Interface edits in a minibinder against Klebsiella CusF

The binder covers a patch of strands and neighbouring loops on CusF, a copper binding protein from Klebsiella. Methionine, tryptophan and proline side chains make part of this surface nonpolar, while polar side chains and exposed backbone offer partners for hydrogen bonds.

Target sequence: MNRQDDTVTTYSANGVIKTWRDNSVSIAHSPVAQLNWPAMTMNFALDDYQGEKLAAGQQVNFTFRQTDSGYALVSITAQ

Starting binder, 92 residues: SELEEKYKGLGDKIEEAAERAFDYLAEKGIYVEETMKAQAKNFGPPVRKGNIDFEDNAEELDEFAEVLEKYGDDPEELAKRFLKVLKKIINQ

In silico complex, binder last:
């Protein structure tokens, strides 16, 4: 059964914040099963993120979406 | 950036090496889970597109590059050494 395609797919992951920059956050994440990604440190854009900044070294659960140039953070919470 | 230029092309080589390593293991009857094979191949595109944090992953990227340079023509050594680097990344 297919859903209406008006929505952007959002992926879930967990990891450790490495660096929180002005317009991006670098997260060393565990494998992402939805995308068959290995563990790696990825940059996530903050263009659409309206929440609080979190500290480097925090373990987090987060969600993200694909963009034209990469990936953007959608939500993030400390574990 | 300097690091992005340093690793230019490595992402494609990682994808190719993963395929070659797993083909070798299959020929020897050594089972590798499908998710592990996919994860190995999926390390490449972020490197190619520049979405990976090059500074934080530099040790692993340098290890991939060294394995490819030294063992790229030796299927058995390529498979062993490539998998060793991959396991470090997958198990982080």
């Amino acid at each position: 059964m297919n859903r209406q395609d008006d929505t952007v797919t959002t992926y879930s992951a967990n990891g450790v914040i490495k660096t929180w920059r002005d317009n991006s956050v670098s997260i060393a994440h565990s494998p992402v099963a939805q995308l068959n990604w290995p563990a790696m440190t990825m940059n996530f854009a903050l263009d659409d993120y309206q929440g609080e900044k979190l500290a480097a070294g925090q373990q987090v659960n987060f969600t993200f979406r694909q963009t034209d140039s990469g990936y953007a953070l959608v939500s993030i919470t400390a574990q | 950036s300097e690091l992005e230029e340093k690793y230019k092309g490595l992402g494609d080589k990682i994808e190719e090496a993963a395929e070659r390593a797993f083909d070798y293991l299959a020929e020897k009857g050594i089972y590798v889970e499908e998710t592990m094979k996919a994860q190995a191949k999926n390390f490449g595109p972020p490197v190619r597109k520049g979405n990976i944090d090059f500074e934080d992953n530099a040790e692993e990227l340098d290890e991939f590059a060294e394995v490819l340079e030294k063992y790229g023509d030796d299927p058995e050594e390529l498979a062993k050494r490539f998998l060793k680097v991959l396991k470090k990344i997958i198990n982080q």

All structures are computed, and each effect comes from comparing predicted interfaces, with nothing measured. Every mutant is made from the incumbent, the best design so far, and judged against it. Edited positions always belong to the binder.

The first mutant changes G to Q at position 50, D to W at 53, D to H at 56 and I to V at 89. The two aspartates form salt bridges with target R21 and K18, G50 grazes target N43, and I89 rests on target P38. Predicted binding is much weaker, and the mutant cannot be placed reliably. Losing both acids may matter, but no edit is isolated.

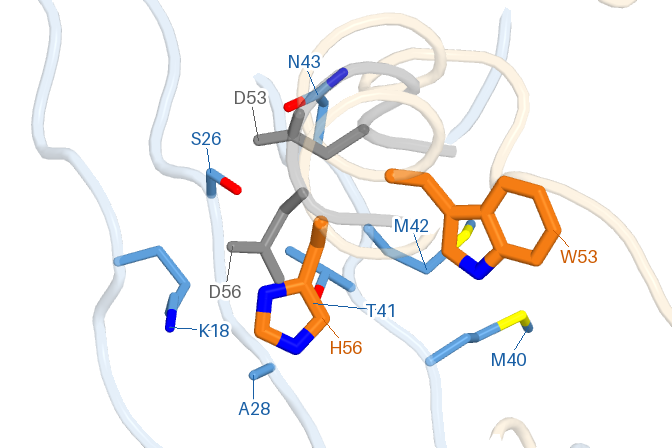
D to W at 53 and D to H at 56 overlaid on the incumbent's pose near target K18, S26 and T41, with old side chains gray, new ones orange and target residues blue. In every panel, a dashed line is a polar contact in that particular model; the discussion ignores those that don't recur across predictions.

The next combines Q to W at position 39, I to Y at 52, D to N at 53 and I to Y at 90. Q39 lies against target N36, W37 and P38, D53 pairs with target R21, and both isoleucines make only glancing contact. Predicted binding weakens sharply. No dependable binding geometry emerges, so contacts cannot explain the loss.

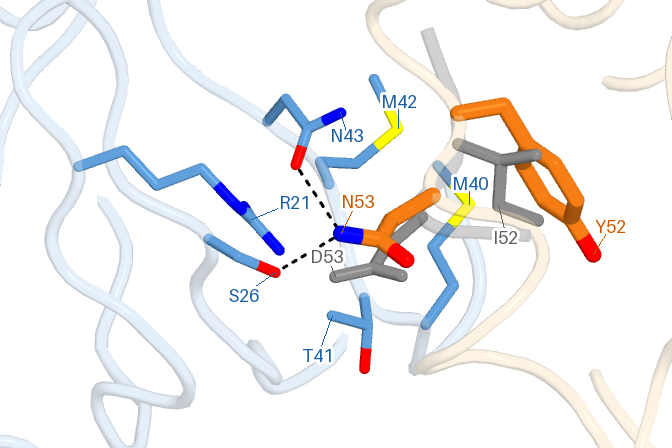
D to N at 53 and I to Y at 52, with target R21, S26 and M40 to N43.

Another mutant carries A to S at position 38, N to Q at 42, G to N at 50 and D to Y at 56. A38 touches target N36, N42 hydrogen bonds to the backbone of target L35 and N36, G50 brushes target N43, and D56 pairs with target K18. The result is far weaker predicted binding, with an uncertain placement that leaves the cause open. The starting design remains the incumbent.

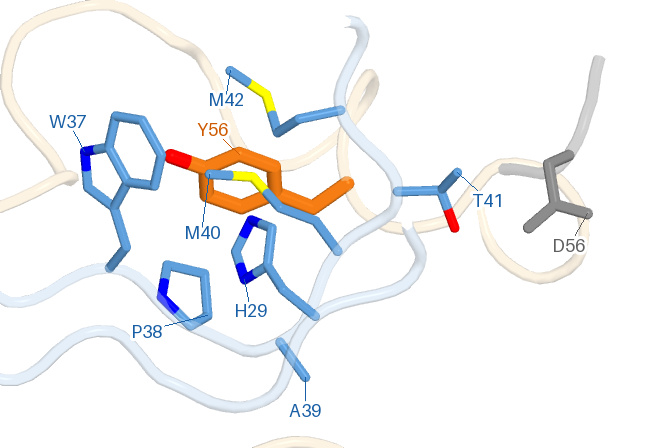
D to Y at 56 overlaid on the incumbent's pose, with target H29 and W37 to M42.

P to Q at position 46 replaces a helix 3 residue that sits against target M40 and M42. Predicted binding is stronger, and this mutant becomes the incumbent. Q46 keeps both methionine contacts and reaches target W37. Binder I52 also meets target M40, although binder N51 loses a hydrogen bond to the backbone of target S69. The longer side chain probably fills the patch better, and removing a proline may ease the helix.

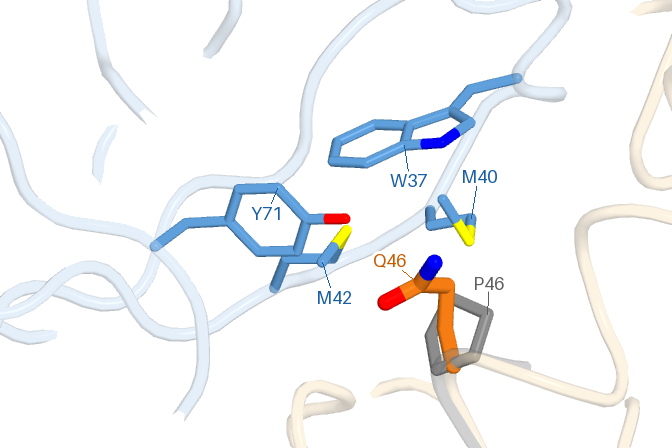
P to Q at 46, with target W37, M40, M42 and Y71.

D to N at position 53 neutralizes a loop residue that forms a salt bridge with target R21 and hydrogen bonds to target S26. Predicted binding is weaker, so the aspartate stays. N53 keeps the backbone bond to target T41 and gains a bond to target N43, while binder D56 takes over the bond to S26. The salt bridge is gone, suggesting that the charge matters.

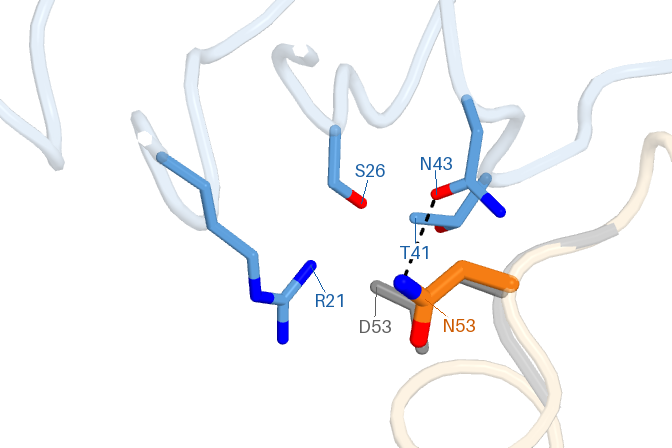
D to N at 53, with target R21, S26, T41 and N43.

E to K at position 60 reverses a helix 4 charge that has no persistent target contact. The mutant shows stronger predicted binding and takes over as incumbent. K60 makes no lasting contact here either, and binder I52 leaves target M40, so the contacts do not explain the gain. Longer-range electrostatics is one possibility.

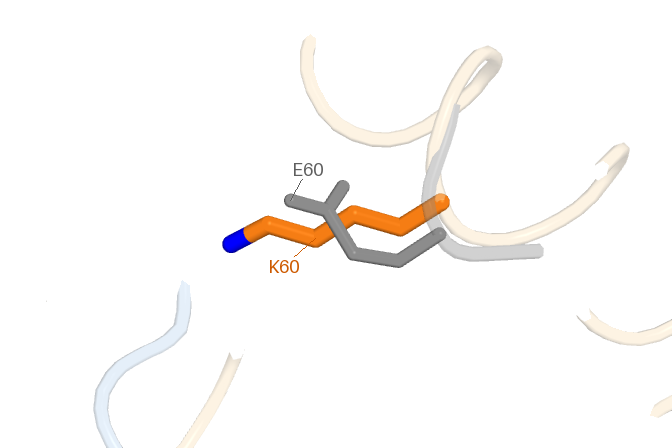
E to K at 60, with no target residue near enough to draw.

F to Q at position 43 swaps out a helix 3 ring that leans on target M40. Predicted binding becomes much weaker. Q43 only skims target P38 and M40, and binder N42 and Q46 lose contact with target W37 and M40, respectively. New hydrogen bonds elsewhere apparently cannot replace the nonpolar packing.

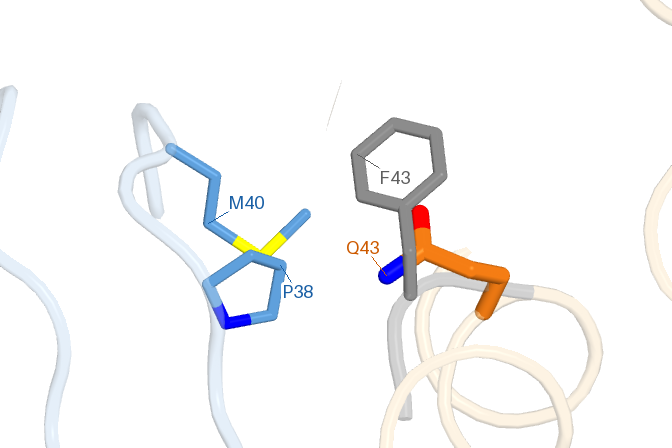
F to Q at 43, with target P38 and M40.

N to L at position 42 alters the residue that bonds to the backbone of target L35 and N36 and touches target W37. This gives far weaker predicted binding. Leucine still meets W37, but its side chain cannot hydrogen bond, and binder Q39, F43 and Q46 each lose some packing. The amide likely holds helix 3 in register.

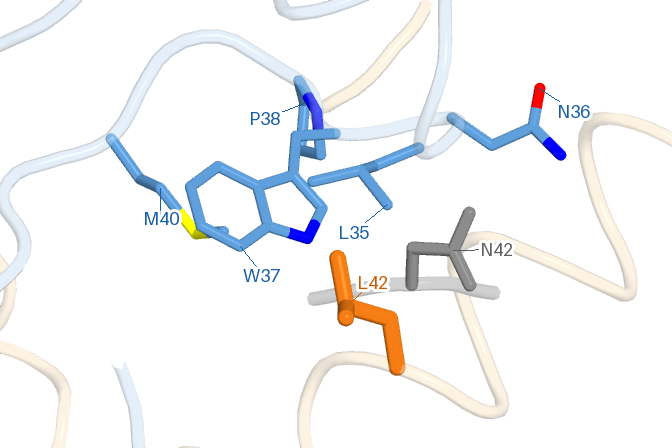
N to L at 42, with target L35, N36, W37, P38 and M40.

G to Q at position 50, D to N at 53, D to T at 56 and I to Y at 89 come together. G50 lies at the edge of target N43, the acids pair with target R21 and K18, and I89 contacts target P38. Predicted binding is much weaker, with no trustworthy docking. The edit at 53 is unfavorable alone, but the share of the others is unknown.

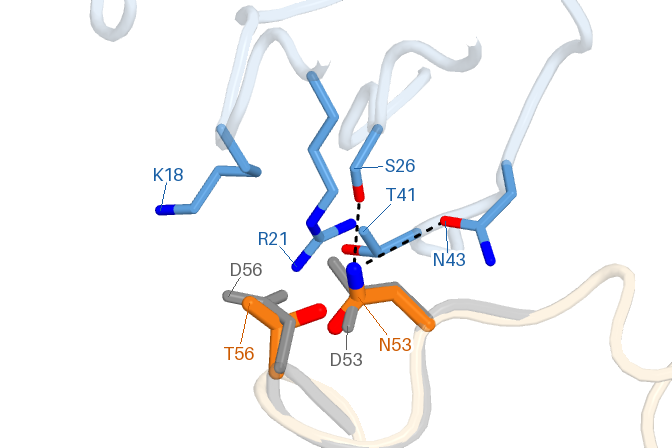
D to N at 53 and D to T at 56, with target K18, R21, S26, T41 and N43.

L to D at position 61 changes a helix 4 residue with no regular target contact. Much weaker predicted binding follows, and the binder's placement becomes uncertain. The leucine may support the binder's own core, where a charge would be costly.

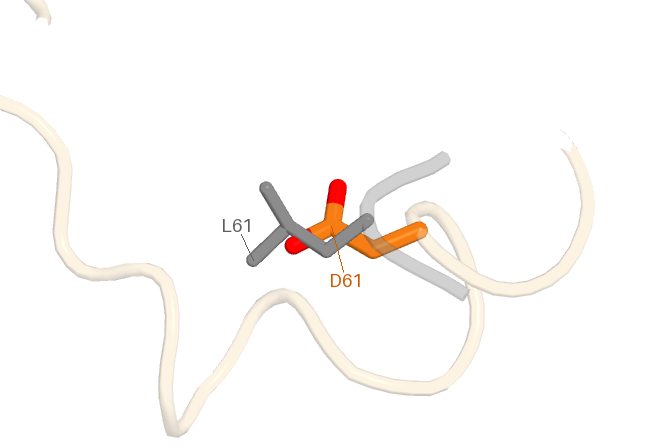
L to D at 61 overlaid on the incumbent's pose, with no target residue near enough to draw.

I to T at position 52 edits a loop residue with a backbone hydrogen bond to target N43. Predicted binding is far weaker. T52 touches target M40 instead, and binder N42, Q46 and D53 lose packing despite gains elsewhere. Isoleucine may help set the shape of this loop.

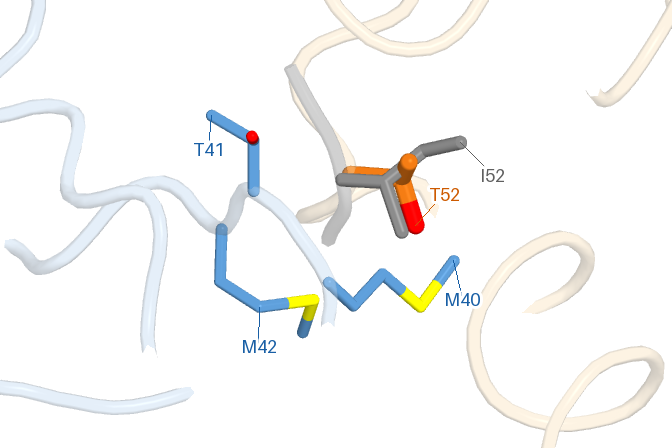
I to T at 52, with target M40, T41 and M42.

The next mutant has N to T at position 51, N to R at 57, and I to V at both 89 and 90. N51 pairs backbones with target N43 and touches target Y71, N57 bonds to the backbone of target T41, and the isoleucines lie by target P38. Predicted binding weakens greatly. Without a reliable complex, the loss cannot be traced to any one edit.

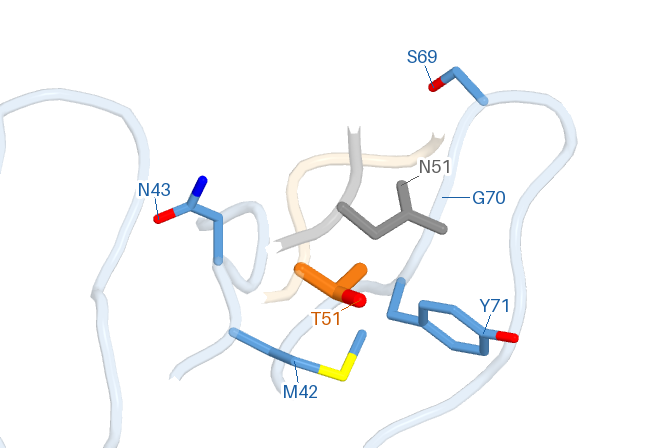
N to T at 51 overlaid on the incumbent's pose, with target M42, N43 and S69 to Y71.

D to V at position 56 replaces the acid that pairs with target K18 and hydrogen bonds to target T41. Predicted binding is weaker, and the incumbent still carries only Q46 and K60. Valine touches both target residues but makes neither polar bond. A short, branched, nonpolar side chain probably suits this polar helical site poorly.

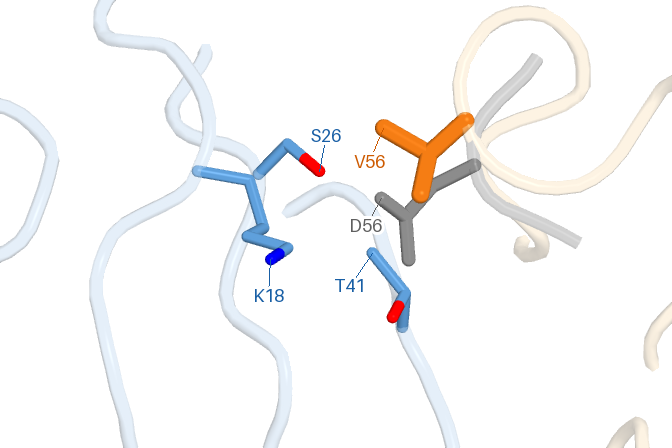
D to V at 56, with target K18, S26 and T41.

Another combination is E to D at position 33, P to R at 45, D to E at 56 and E to K at 59. Of the old residues, only D56 consistently touches the target, at K18 and T41. Predicted binding is much stronger, and all four edits enter the incumbent. E56 lies against both residues without the salt bridge or hydrogen bond, so those bonds appear dispensable here. Binder F43 gains target P38 and binder Q46 touches and hydrogen bonds to target Y71, while binder Q39 leaves target W37. Removing the proline may let helix 3 settle better, but no single edit can be credited.

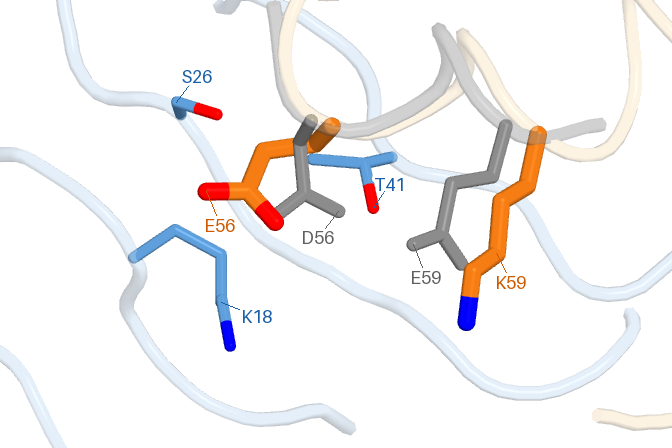
D to E at 56 and E to K at 59, with target K18, S26 and T41.

N to Y at position 57 changes a residue bonded to the backbone of target T41. Predicted binding comes out weaker. Y57 keeps that bond and adds packing on T41, and binder E55 pairs with target R21. However, binder F43 loses target P38 and binder Q46 loses target Y71, suggesting that the larger ring shifts the binder.

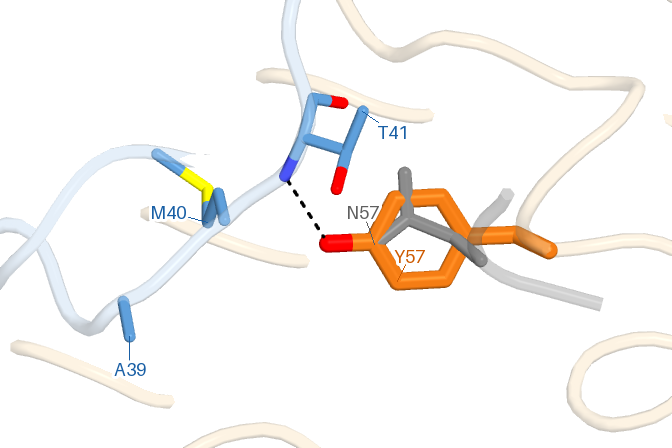
N to Y at 57, with target A39, M40 and T41.

I to Y at position 52 revisits the residue with a backbone bond to target N43. Predicted binding is much weaker. Like threonine, tyrosine trades that bond for contact with target M40. Binder F43 also loses target P38, and binder I90 its backbone bond to target A39. Since both a smaller and a larger side chain fare badly, the loop probably depends on isoleucine's shape and nonpolar character.

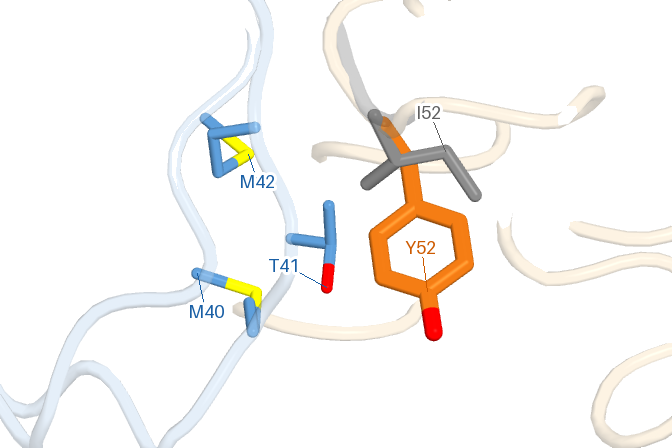
I to Y at 52, with target M40, T41 and M42.

The best design carries D33, R45, Q46, E56, K59 and K60. Its predicted binding is much stronger than that of the start, and its interface is modelled with confidence. In this complex, binder K60 hydrogen bonds to the backbone of target A39.

Final sequence: SELEEKYKGLGDKIEEAAERAFDYLAEKGIYVDETMKAQAKNFGRQVRKGNIDFEENAKKLDEFAEVLEKYGDDPEELAKRFLKVLKKIINQ

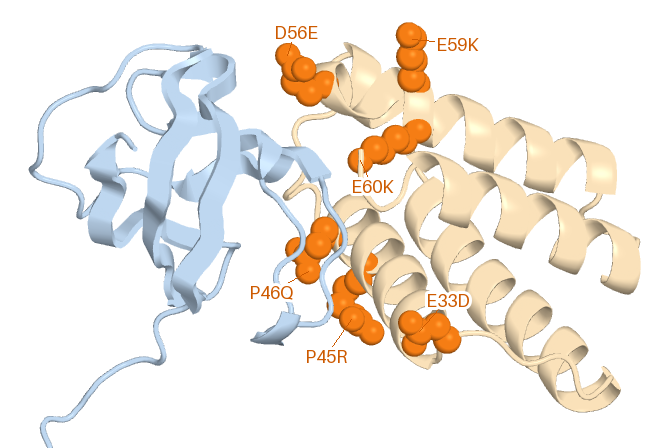
The final complex, with the target pale blue, the binder pale orange and side chains that differ from the start as orange spheres.

Against CusF, the predictions favor a helix laid across target W37, P38, M40 and M42. On that helix they favor asparagine at 42 to bond to exposed backbone, a nonpolar ring at 43, and glutamine at 46 to span the methionines and reach target Y71. The following binder loop does best pairing with target T41 and N43 through positions 51 to 53, with isoleucine at 52 and an acid at 53 facing target R21. In helix 4, the favored designs have an acid at 56, a small amide at 57 and lysine at 60. The predictions argue against leucine at 42, glutamine at 43, threonine or tyrosine at 52, neutralizing 53, valine at 56, tyrosine at 57, and an acid in place of binder L61.